# An antibody on the helices of FliS

The surface this antibody covers is mostly helical, with a hydrophobic patch on one side and a stretch rich in charged side chains on the other. It belongs to FliS, a flagellar secretion chaperone from Gammaproteobacteria. The binder is an Fv, whose light chain (LC) covers the hydrophobic patch while its heavy chain (HC) faces the charged stretch.

The FliS sequence: MNGLQAYQRVNTQTSITDADPHKLIQLLYNGALERINMAKARMQAKDFEGKGKLISKAIEIISGLRGFLDFEKGGDLAERLESLYDYMERTLFEANAKNDVAKLDEVADLLRPIKDGWDGIREEATSLQQQAV

The starting Fv: VH: QVQLVQSGAEVKKPGASVKVSCKGSGYTFTRHVIHWVRQAPGQRLEWIGEIRPKFGGAYYNQKFKGRVTLTVDISASTAYMELSSLRSEDTAVYYCARLLKPTPRPSPFDVWGQGTLVTVSS VL: DVVMTQSPLSLPVTPGEPASISCRSSQSDDLLDELTQLNWYLQKPGQSPQLLIYGVSNRASGVPDRFSGSGSGTDFTLKISRVEAEDVGVYYCMQSRPLLATFGQGTKVEIK

Predicted structure:
């Protein structure tokens, strides 16, 4: 069980993101990767209903990350991230339609370095995800 | 000043297709998601799907799987919804709506088109 | 897969009296709830919907302070402290997520 359950005790949809925006983005990266990995396992086991639900949730999470981008403060990096997130969403949608494990792996491989960079950021580092907030 | 202006009413027979346009003005078209919503007579609002103008990515309510196509023409600042294989229950007012961006949260629909009545009758 | 349920579906009110509309979401997802926004719209007769409240409790630009929103979890409320003739119409709650918007059935508010 991960830290996501601690956030369910907060009864407003905005209170966790106001208190710790870095942690919210971190949870979104982790949540997307987790769901992609679980979908891969479900796809290989031919659980296509379970796989579809997990891929759909991963796409929603990546869309949420994309929605937090701040193009005015983030400039070129925000634009590049939006392009990457758009590609990831389309690739996951296609992976789901065609049961293509390689496309799931491709998205995970693109997302992981971005997550690792975010995990390494401290308060003094510029963050495009927080700038969109 | 921000406006979404839709094409005029349409009357169609069952089995035909309809394409509704939604022209945005007064804002940067590529920065805002366009949603499509319909309302059958006396019924609730029903979400059809969304399209992201910058890259053309579209997402659909599964209820409409295979019958709806969302597209954009960025140079004309216009989004389109095409619904095929029309049935009498597709008779509704069709709205486009803009997602308010950039916001720090998933955002409301802040601007709606005037609506386009599509009537499907034999 | 999310259902939004409004109560009541019809709300006749006397001008000057308060009105209250509730909205309940059928499910939550621990992570996706952080990406979720609860909004209220008013559709006046013959008009497109207009935004009243976003993010549970924030009034949209130009919306009078007699409108207020509250709630948490799966239960949300819109209140009108003193109903006026211009407030008639159908009120919808809507839960938005990045790739999904779900409307309640609507509550028709009318002057009795």
């Amino acid at each position: 069980m991960n830290g996501l359950q601690a956030y369910q005790r907060v009864n407003t949809q905005t209170s966790i993101t106001d208190a710790d925006p870095h942690k919210l983005i971190q949870l979104l990266y982790n949540g997307a990767l987790e769901r992609i990995n679980m979908a891969k396992a479900r796809m290989q086991a031919k659980d296509f209903e379970g796989k579809g639900k997990l891929i759909s949730k991963a796409i929603e999470i990546i869309s949420g990350l994309r929605g937090f981008l701040d193009f005015e403060k983030g400039g070129d990096l925000a634009e590049r991230l939006e392009s990457l997130y758009d590609y990831m969403e389309r690739t996951l949608f296609e992976a789901n339609a065609k049961n293509d494990v390689a496309k799931l792996d491709e998205v995970a491989d693109l997302l992981r370095p971005i997550k690792d960079g975010w995990d390494g950021i401290r308060e003094e580092a510029t963050s495009l995800q927080q700038q969109a907030v | 000043q921000v406006q979404l202006v839709q094409s005029g009413a349409e009357v169609k027979k069952p089995g035909a297709s309809v394409k509704v346009s939604c022209k945005g003005s007064g804002y940067t078209f590529t920065r805002h998601v366009i949603h499509w919503v319909r309302q059958a007579p006396g019924q609730r609002l029903e979400w059809i799907g969304e399209i992201r103008p910058k890259f053309g990515g579209a997402y659909y309510n599964q209820k409409f799987k295979g019958r709806v196509t969302l597209t954009v023409d960025i140079s004309a600042s216009t989004a389109y919804m095409e619904l095929s294989s029309l049935r009498s229950e597709d008779t509704a007012v069709y709205y486009c709506a803009r997602l308010l961006k950039p916001t720090p949260r998933p955002s409301p629909f802040d601007v709606w088109g005037q609506g386009t009545l599509v009537t499907v009758s034999s | 897969d999310v259902v939004m349920t409004q109560s009541p579906l019809s709300l006749p009110v006397t001008p000057g009296e308060p009105a209250s509309i509730s909205c309940r979401s059928s499910q939550s997802d621990d992570l996706l709830d952080e990406l979720t926004q609860l909004n209220w719209y008013l559709q006046k007769p013959g008009q497109s919907p207009q935004l009243l409240i976003y993010g549970v409790s924030n009034r949209a630009s130009g919306v009078p302070d007699r409108f207020s929103g509250s709630g948490s979890g799966t239960d949300f409320t819109l209140k009108i402290s003193r109903v006026e003739a211009e407030d008639v119409g159908v009120y919808y709650c809507m839960q938005s997520r990045p790739l999904l918007a779900t409307f309640g059935q609507g509550t028709k508010v009318e002057i009795k």

Every structure here, and every rise, fall or tie, is a computational estimate rather than a measurement. Each mutant is made from the incumbent, the best design so far, and compared with it. Antibody residues carry an HC or LC prefix, and residues without one belong to FliS. Numbering runs sequentially along each chain.

## The light chain loops and the acidic helix

What happens when LC p.Thr36Tyr is paired with LC p.Val56Gln? The mutant scores about level with the starting design, which remains the incumbent. In CDR-L1, LC Thr36 rests against Gln13, whereas the longer tyrosine hydrogen bonds to Glu60. LC position 56 gives up a faint contact with Gln13. Meanwhile LC Arg97 loses its salt bridge to Glu60, so the new bond may simply replace an old one.

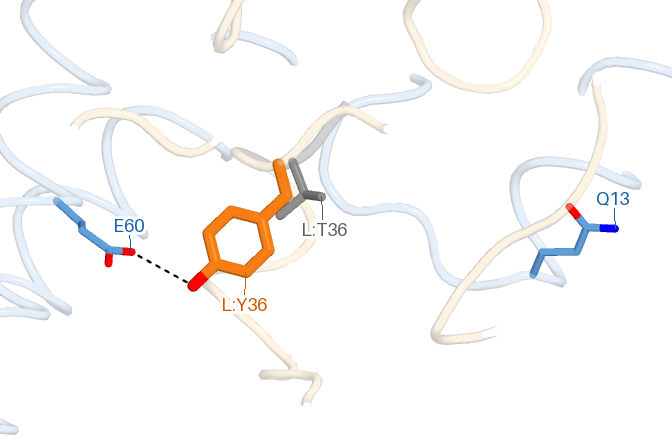
LC p.Thr36Tyr beside Gln13 and Glu60, with the old side chain in gray, the new one in orange and FliS residues in blue. These views use one predicted model apiece and draw its polar contacts as dashes; the text goes by what most predictions agree on, which may be fewer bonds.

How does HC p.Phe55Lys fare alongside LC p.Thr36His? It scores below the incumbent. The histidine, like the tyrosine before it, hydrogen bonds to Glu60. In CDR-H2, the ring of HC Phe55 lies across Glu82, Ser83 and Asp86, while lysine manages only a hydrogen bond to Ser83. Broad packing may suit this spot better than a flexible positive charge, though the two changes are not separated.

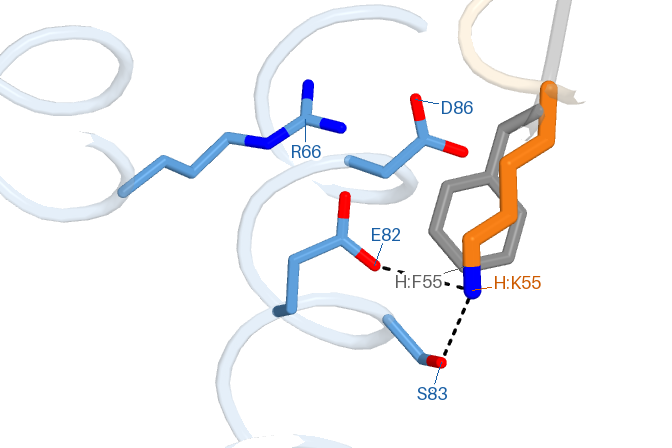
HC p.Phe55Lys with FliS Arg66, Glu82, Ser83 and Asp86.

## Around Arg66

What comes of adding opposite charges through HC p.Val33Asp and HC p.Thr103Arg? This mutant scores above the incumbent and replaces it, carrying both changes forward. HC Val33 has no lasting contact, but aspartate forms a salt bridge with Arg66. In CDR-H3, a threonine that grazes Gly67 becomes an arginine lying against Asp70 and Phe71. The pose shifts, and HC Arg52 gains a salt bridge to Asp86. Plausibly, the new acid eases the close approach of two positive charges, HC Arg52 and the target's Arg66.

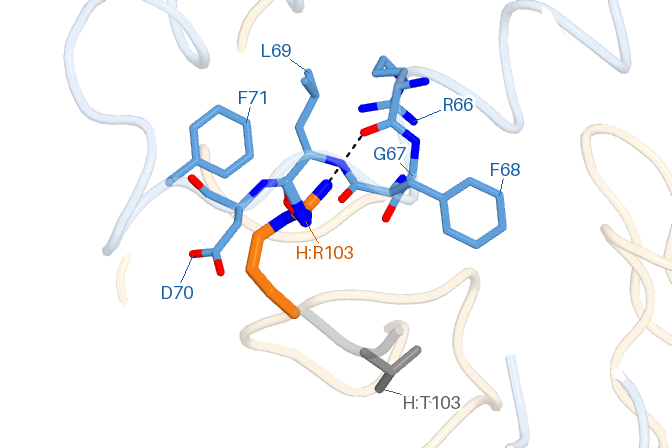
HC p.Thr103Arg beside the FliS segment from Arg66 to Phe71.

And if the same positions receive HC p.Asp33Pro and HC p.Arg103Gly? The result scores below the new incumbent. Neither replacement holds a steady contact, so the bridge to Arg66 and the arginine's packing against Asp70 and Phe71 disappear. HC Arg52 also loses Asp86 as the antibody moves. This pair alone cannot tell us which position matters more.

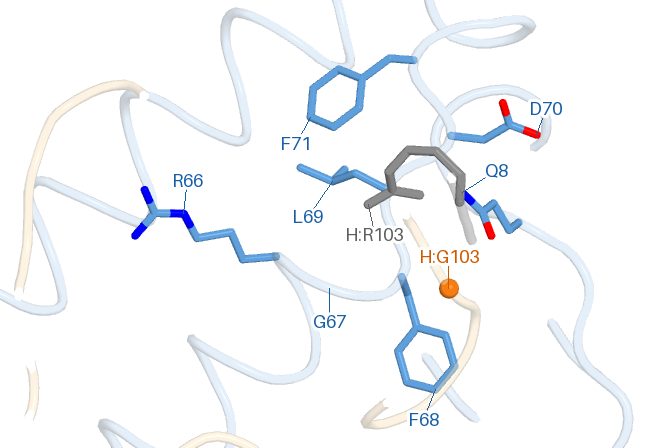
HC p.Arg103Gly with FliS Gln8 and residues Arg66 through Phe71.

What does reversing a charge with HC p.Arg52Glu do? It scores below the incumbent. HC Arg52 sits near the like charge of Arg66, but it also hydrogen bonds to Ser63 and bridges to Asp86 and Glu89. Glutamate trades these bonds for a bridge to Arg66 and lands close to the negative Asp86. In the shifted pose, HC Asp33 loses its own bridge. Relieving one repulsion appears to cost a whole network.

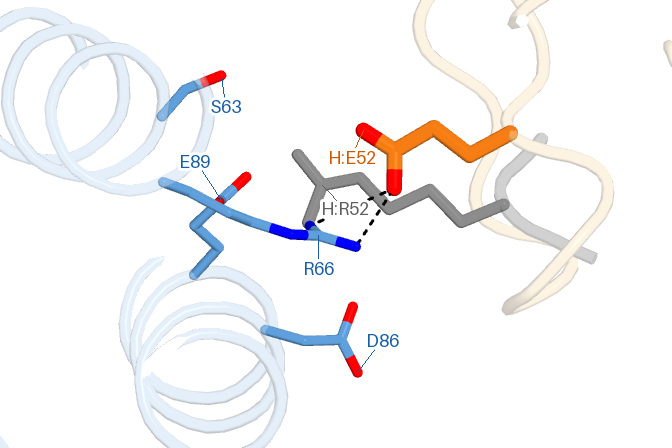
HC p.Arg52Glu among FliS Ser63, Arg66, Asp86 and Glu89.

## CDR-L1 and the heavy chain contacts

Where do HC p.Phe55Tyr and LC p.Asp33Ile leave the design? It scores far below the incumbent, and the contacts do little to explain why. Tyrosine covers the same residues as phenylalanine, and LC position 33 has no stable partner before or after. The pose does move, with LC Leu35 leaving Gly64 and LC Asp29 gaining a bridge to Arg35.

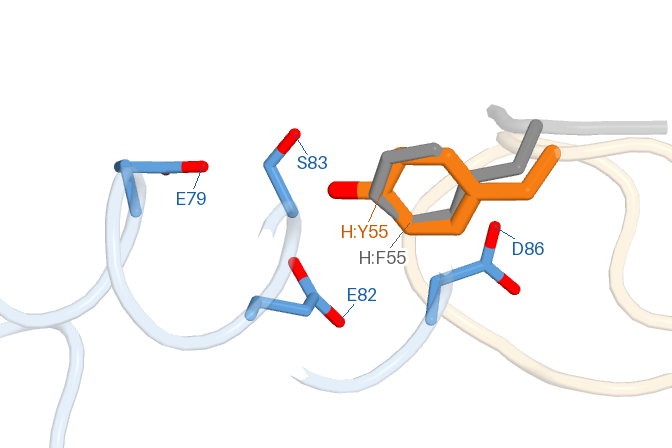
HC p.Phe55Tyr next to FliS Glu79, Glu82, Ser83 and Asp86.

What is the effect of LC p.Leu35Lys alone? The mutant scores far below the incumbent. The leucine nestles against Leu28, Gly64 and Phe68, a nonpolar surface where burying a charge should be costly. That is a likely explanation, but the lysine mutant cannot be placed reliably on FliS, so its contacts are unknown.

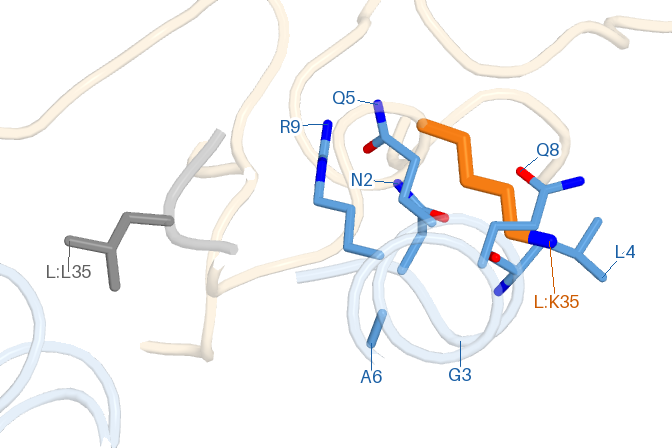
LC p.Leu35Lys laid onto the earlier design's pose, with FliS residues including Leu4, Gln5, Gln8 and Arg9.

How do the bulkier side chains of LC p.Glu34Trp and LC p.Gly55Thr compare? Together they score below the incumbent. Where glutamate contacts Leu24, tryptophan reaches Thr17 and Ala19 as well, and the new threonine meets Ser15. The pose shifts, and the added contacts offer no clear reason for the drop. Touching more of the target does not guarantee stronger predicted binding.

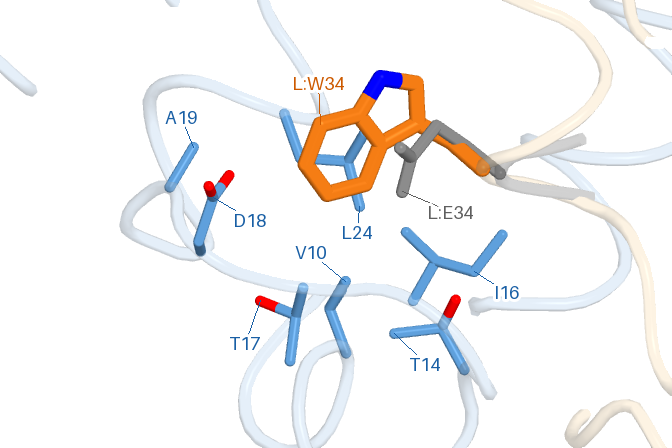
LC p.Glu34Trp with FliS residues including Thr17, Ala19 and Leu24.

What if HC p.Asp33Tyr and HC p.Arg105Leu replace charged side chains with neutral ones? This combination scores below the incumbent. Tyrosine only brushes Arg66 and Glu82, with no charge to sustain the salt bridge. HC Arg105 leans on Phe68, while the shorter leucine just skims Gln8 and Gly67. The antibody moves and HC Arg52 again loses Asp86, so either change could contribute.

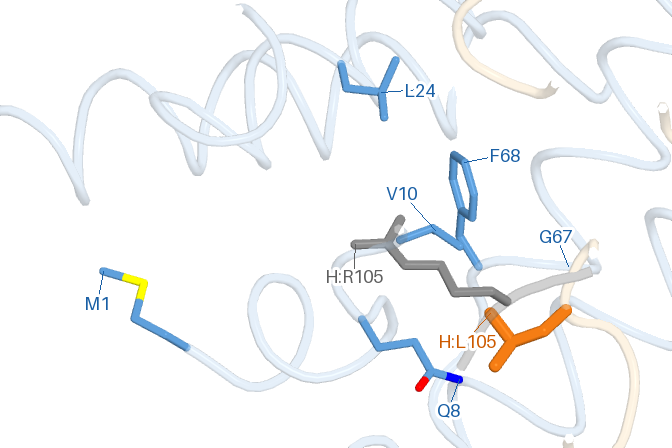
HC p.Arg105Leu with FliS residues including Gln8, Gly67 and Phe68.

How does the interface respond to the conservative pair HC p.Asp33Glu and LC p.Leu35Met? The mutant scores below the incumbent. Glutamate keeps the bridge to Arg66, and methionine keeps the leucine's partners while adding Ile61. No lost contact accounts for the result. Both replacements are longer and more flexible, which, given the shifted pose, may mean a less exact fit.

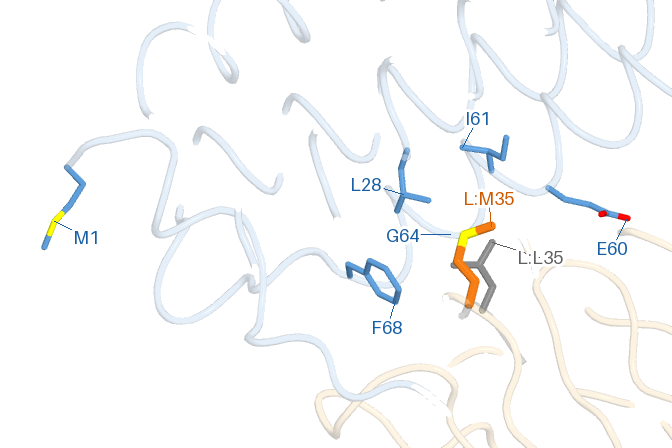
LC p.Leu35Met with FliS residues including Leu28, Ile61, Gly64 and Phe68.

## CDR-H2 and CDR-L3

What follows when rings replace arginines, in HC p.Arg52His and HC p.Arg103Phe? The pair scores below the incumbent. Histidine touches Arg66 and hydrogen bonds to it, but lacks the arginine's links to Ser63, Asp86 and Glu89. In the altered pose, the phenylalanine leaves Asp70 and Phe71 for a glancing contact with Gln8. As with glutamate, the result is consistent with HC position 52 needing reach and positive charge.

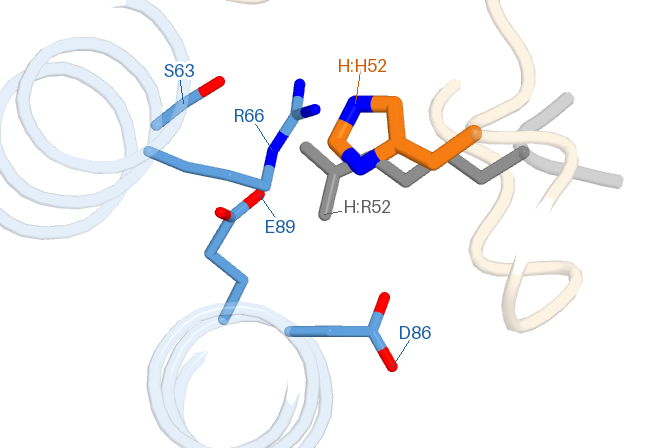
HC p.Arg52His among FliS Ser63, Arg66, Asp86 and Glu89.

What does HC p.Gly57Thr do in CDR-H2? It scores far above the incumbent and is carried forward. Glycine makes no steady contact, whereas threonine hydrogen bonds to Asp86 and Arg90 and rests against the latter. The pose adjusts, and HC Tyr59 gains contact with Ile59 and a hydrogen bond to Glu89. This single change earns the credit, probably because a compact side chain whose hydroxyl can both donate and accept suits a site between an acid and a base.

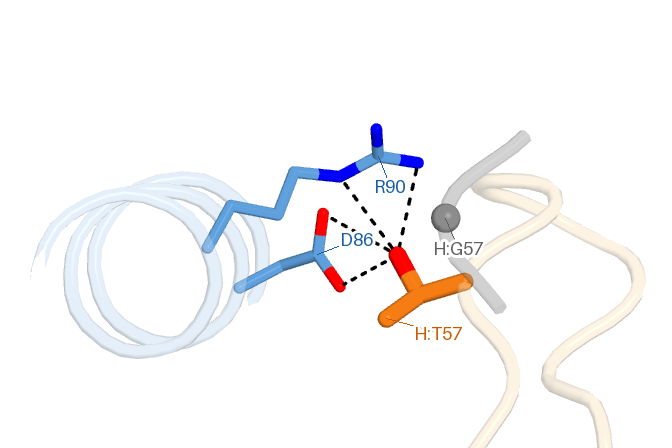
HC p.Gly57Thr beside FliS Asp86 and Arg90.

How do LC p.Asp29His and LC p.Pro98Asn perform on this background? They score far below the incumbent. Histidine drops the aspartate's salt bridge to Lys57, although LC Asp30 takes it up as the pose shifts. In CDR-L3, proline fits against Glu60, Ser63 and Gly64, while asparagine retains only Ser63. Losing the ring's snug fit and rigidity is a plausible cause, but it is not tested alone.

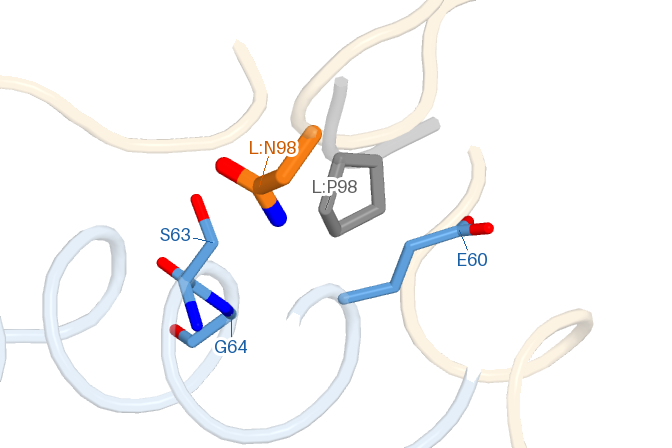
LC p.Pro98Asn facing FliS Glu60, Ser63 and Gly64.

## CDR-H3 and its neighbouring loops

What is the outcome of HC p.Pro102Ile together with HC p.Arg103Gly? The mutant scores above the incumbent, and both changes stay. The contacts do not explain it: the arginine's salt bridge to Asp70, present in the outgoing incumbent, gives way to a faint touch on Gln8, and isoleucine merely grazes Glu72 where proline had no partner. Perhaps the loop settles more comfortably. The same glycine appeared earlier beside HC p.Asp33Pro, so a losing pair need not condemn both its members.

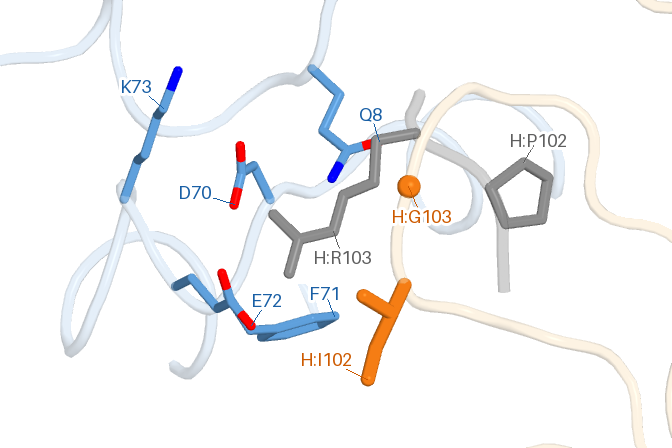
HC p.Pro102Ile and HC p.Arg103Gly with FliS Gln8 and residues Asp70 through Lys73.

How does swapping a hydroxyl for an amide, with HC p.Thr57Asn, turn out? Asparagine scores below threonine. In this incumbent, HC Thr57 hydrogen bonds to Asp86 and lies against Arg90. Asparagine does both and adds a hydrogen bond to Arg90, so the contacts alone would mislead. Threonine's branched, less mobile shape may fit at lower cost.

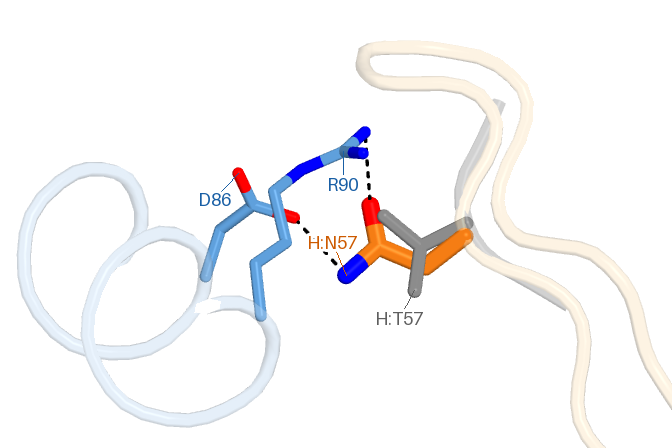
HC p.Thr57Asn beside FliS Asp86 and Arg90.

What does HC p.Asp33Pro do on its own? It scores far below the incumbent. The salt bridge to Arg66 vanishes with nothing in its place, and HC Arg52 loses Asp86, as it does whenever a neutral residue replaces this aspartate. Proline may also strain the backbone, but the pattern suggests that the acid supports the surrounding charge network.

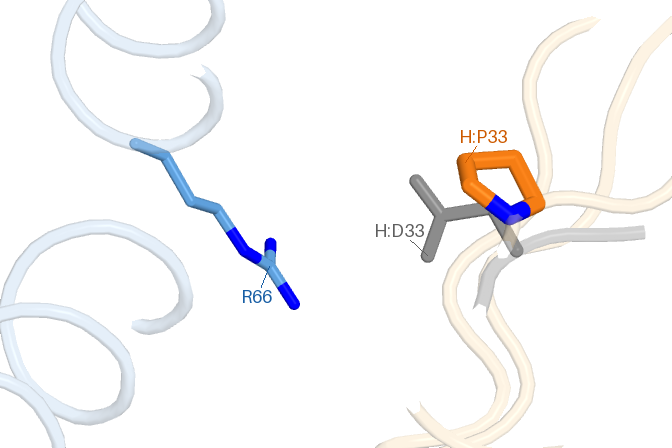
HC p.Asp33Pro opposite FliS Arg66.

What about the aromatic pair HC p.Arg31Tyr and LC p.Leu99Trp? This mutant scores far below the incumbent. Tyrosine stays against Phe71 but forfeits the arginine's salt bridges to Glu79 and Glu82. Tryptophan keeps Ile59 and reaches Phe93, giving up the leucine's contacts with Glu60 and Ser63. HC Arg52 also loses its bond to Ser63, and HC Tyr59 loses its Ile59 contact and its bond to Glu89. Lost charge pairing and crowding by the large ring could both play a part.

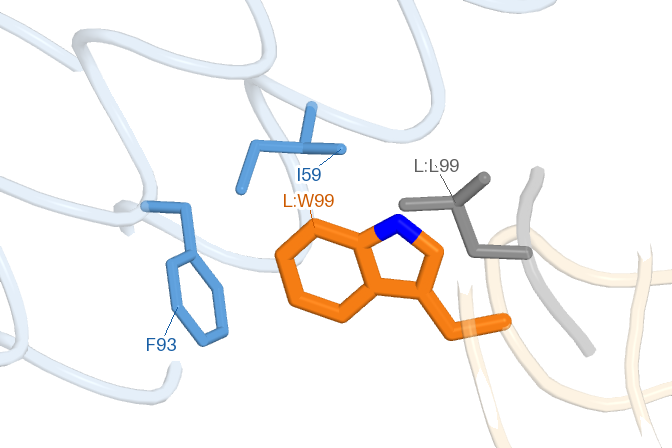
LC p.Leu99Trp with FliS Ile59 and Phe93, the old binder laid onto the new pose.

## The whole interface

The best design overall combines HC p.Val33Asp, HC p.Gly57Thr, HC p.Pro102Ile and HC p.Thr103Gly with the original light chain. It scores far above the start, and its interface is predicted with confidence.

Its sequence: VH: QVQLVQSGAEVKKPGASVKVSCKGSGYTFTRHDIHWVRQAPGQRLEWIGEIRPKFGTAYYNQKFKGRVTLTVDISASTAYMELSSLRSEDTAVYYCARLLKIGPRPSPFDVWGQGTLVTVSS VL: DVVMTQSPLSLPVTPGEPASISCRSSQSDDLLDELTQLNWYLQKPGQSPQLLIYGVSNRASGVPDRFSGSGSGTDFTLKISRVEAEDVGVYYCMQSRPLLATFGQGTKVEIK

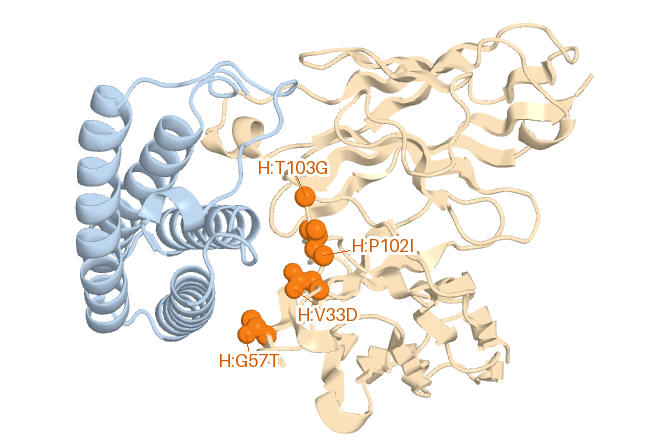
The final complex, with FliS in pale blue, the antibody in pale orange and the side chains that differ from the start as orange spheres.

On the charged side of FliS, the predictions favor a closely matched polar network. That means aspartate at HC 33 for Arg66, arginine at HC 52 for Ser63, Asp86 and Glu89, and threonine at HC 57 for Asp86 and Arg90. Single changes support each of these choices. Paired changes suggest, less firmly, keeping HC Arg31 near Glu79 and Glu82, HC Phe55 against the acidic helix, and isoleucine followed by glycine at HC 102 and 103.

From the light chain, the predictions favor compact nonpolar side chains. The clearest case is LC Leu35 against Leu28 and Phe68, with LC Leu31 and LC Leu32 packing nearby, though those two are never varied. LC Pro98 and LC Leu99, along the helix from Ile59 to Gly64, also look worth keeping.

The things to avoid are a positive charge in the hydrophobic patch, the loss of the heavy chain's salt bridges to the helices, and larger side chains chosen only because they add contacts. In these models, FliS favors matched charge and close fit over extra bulk.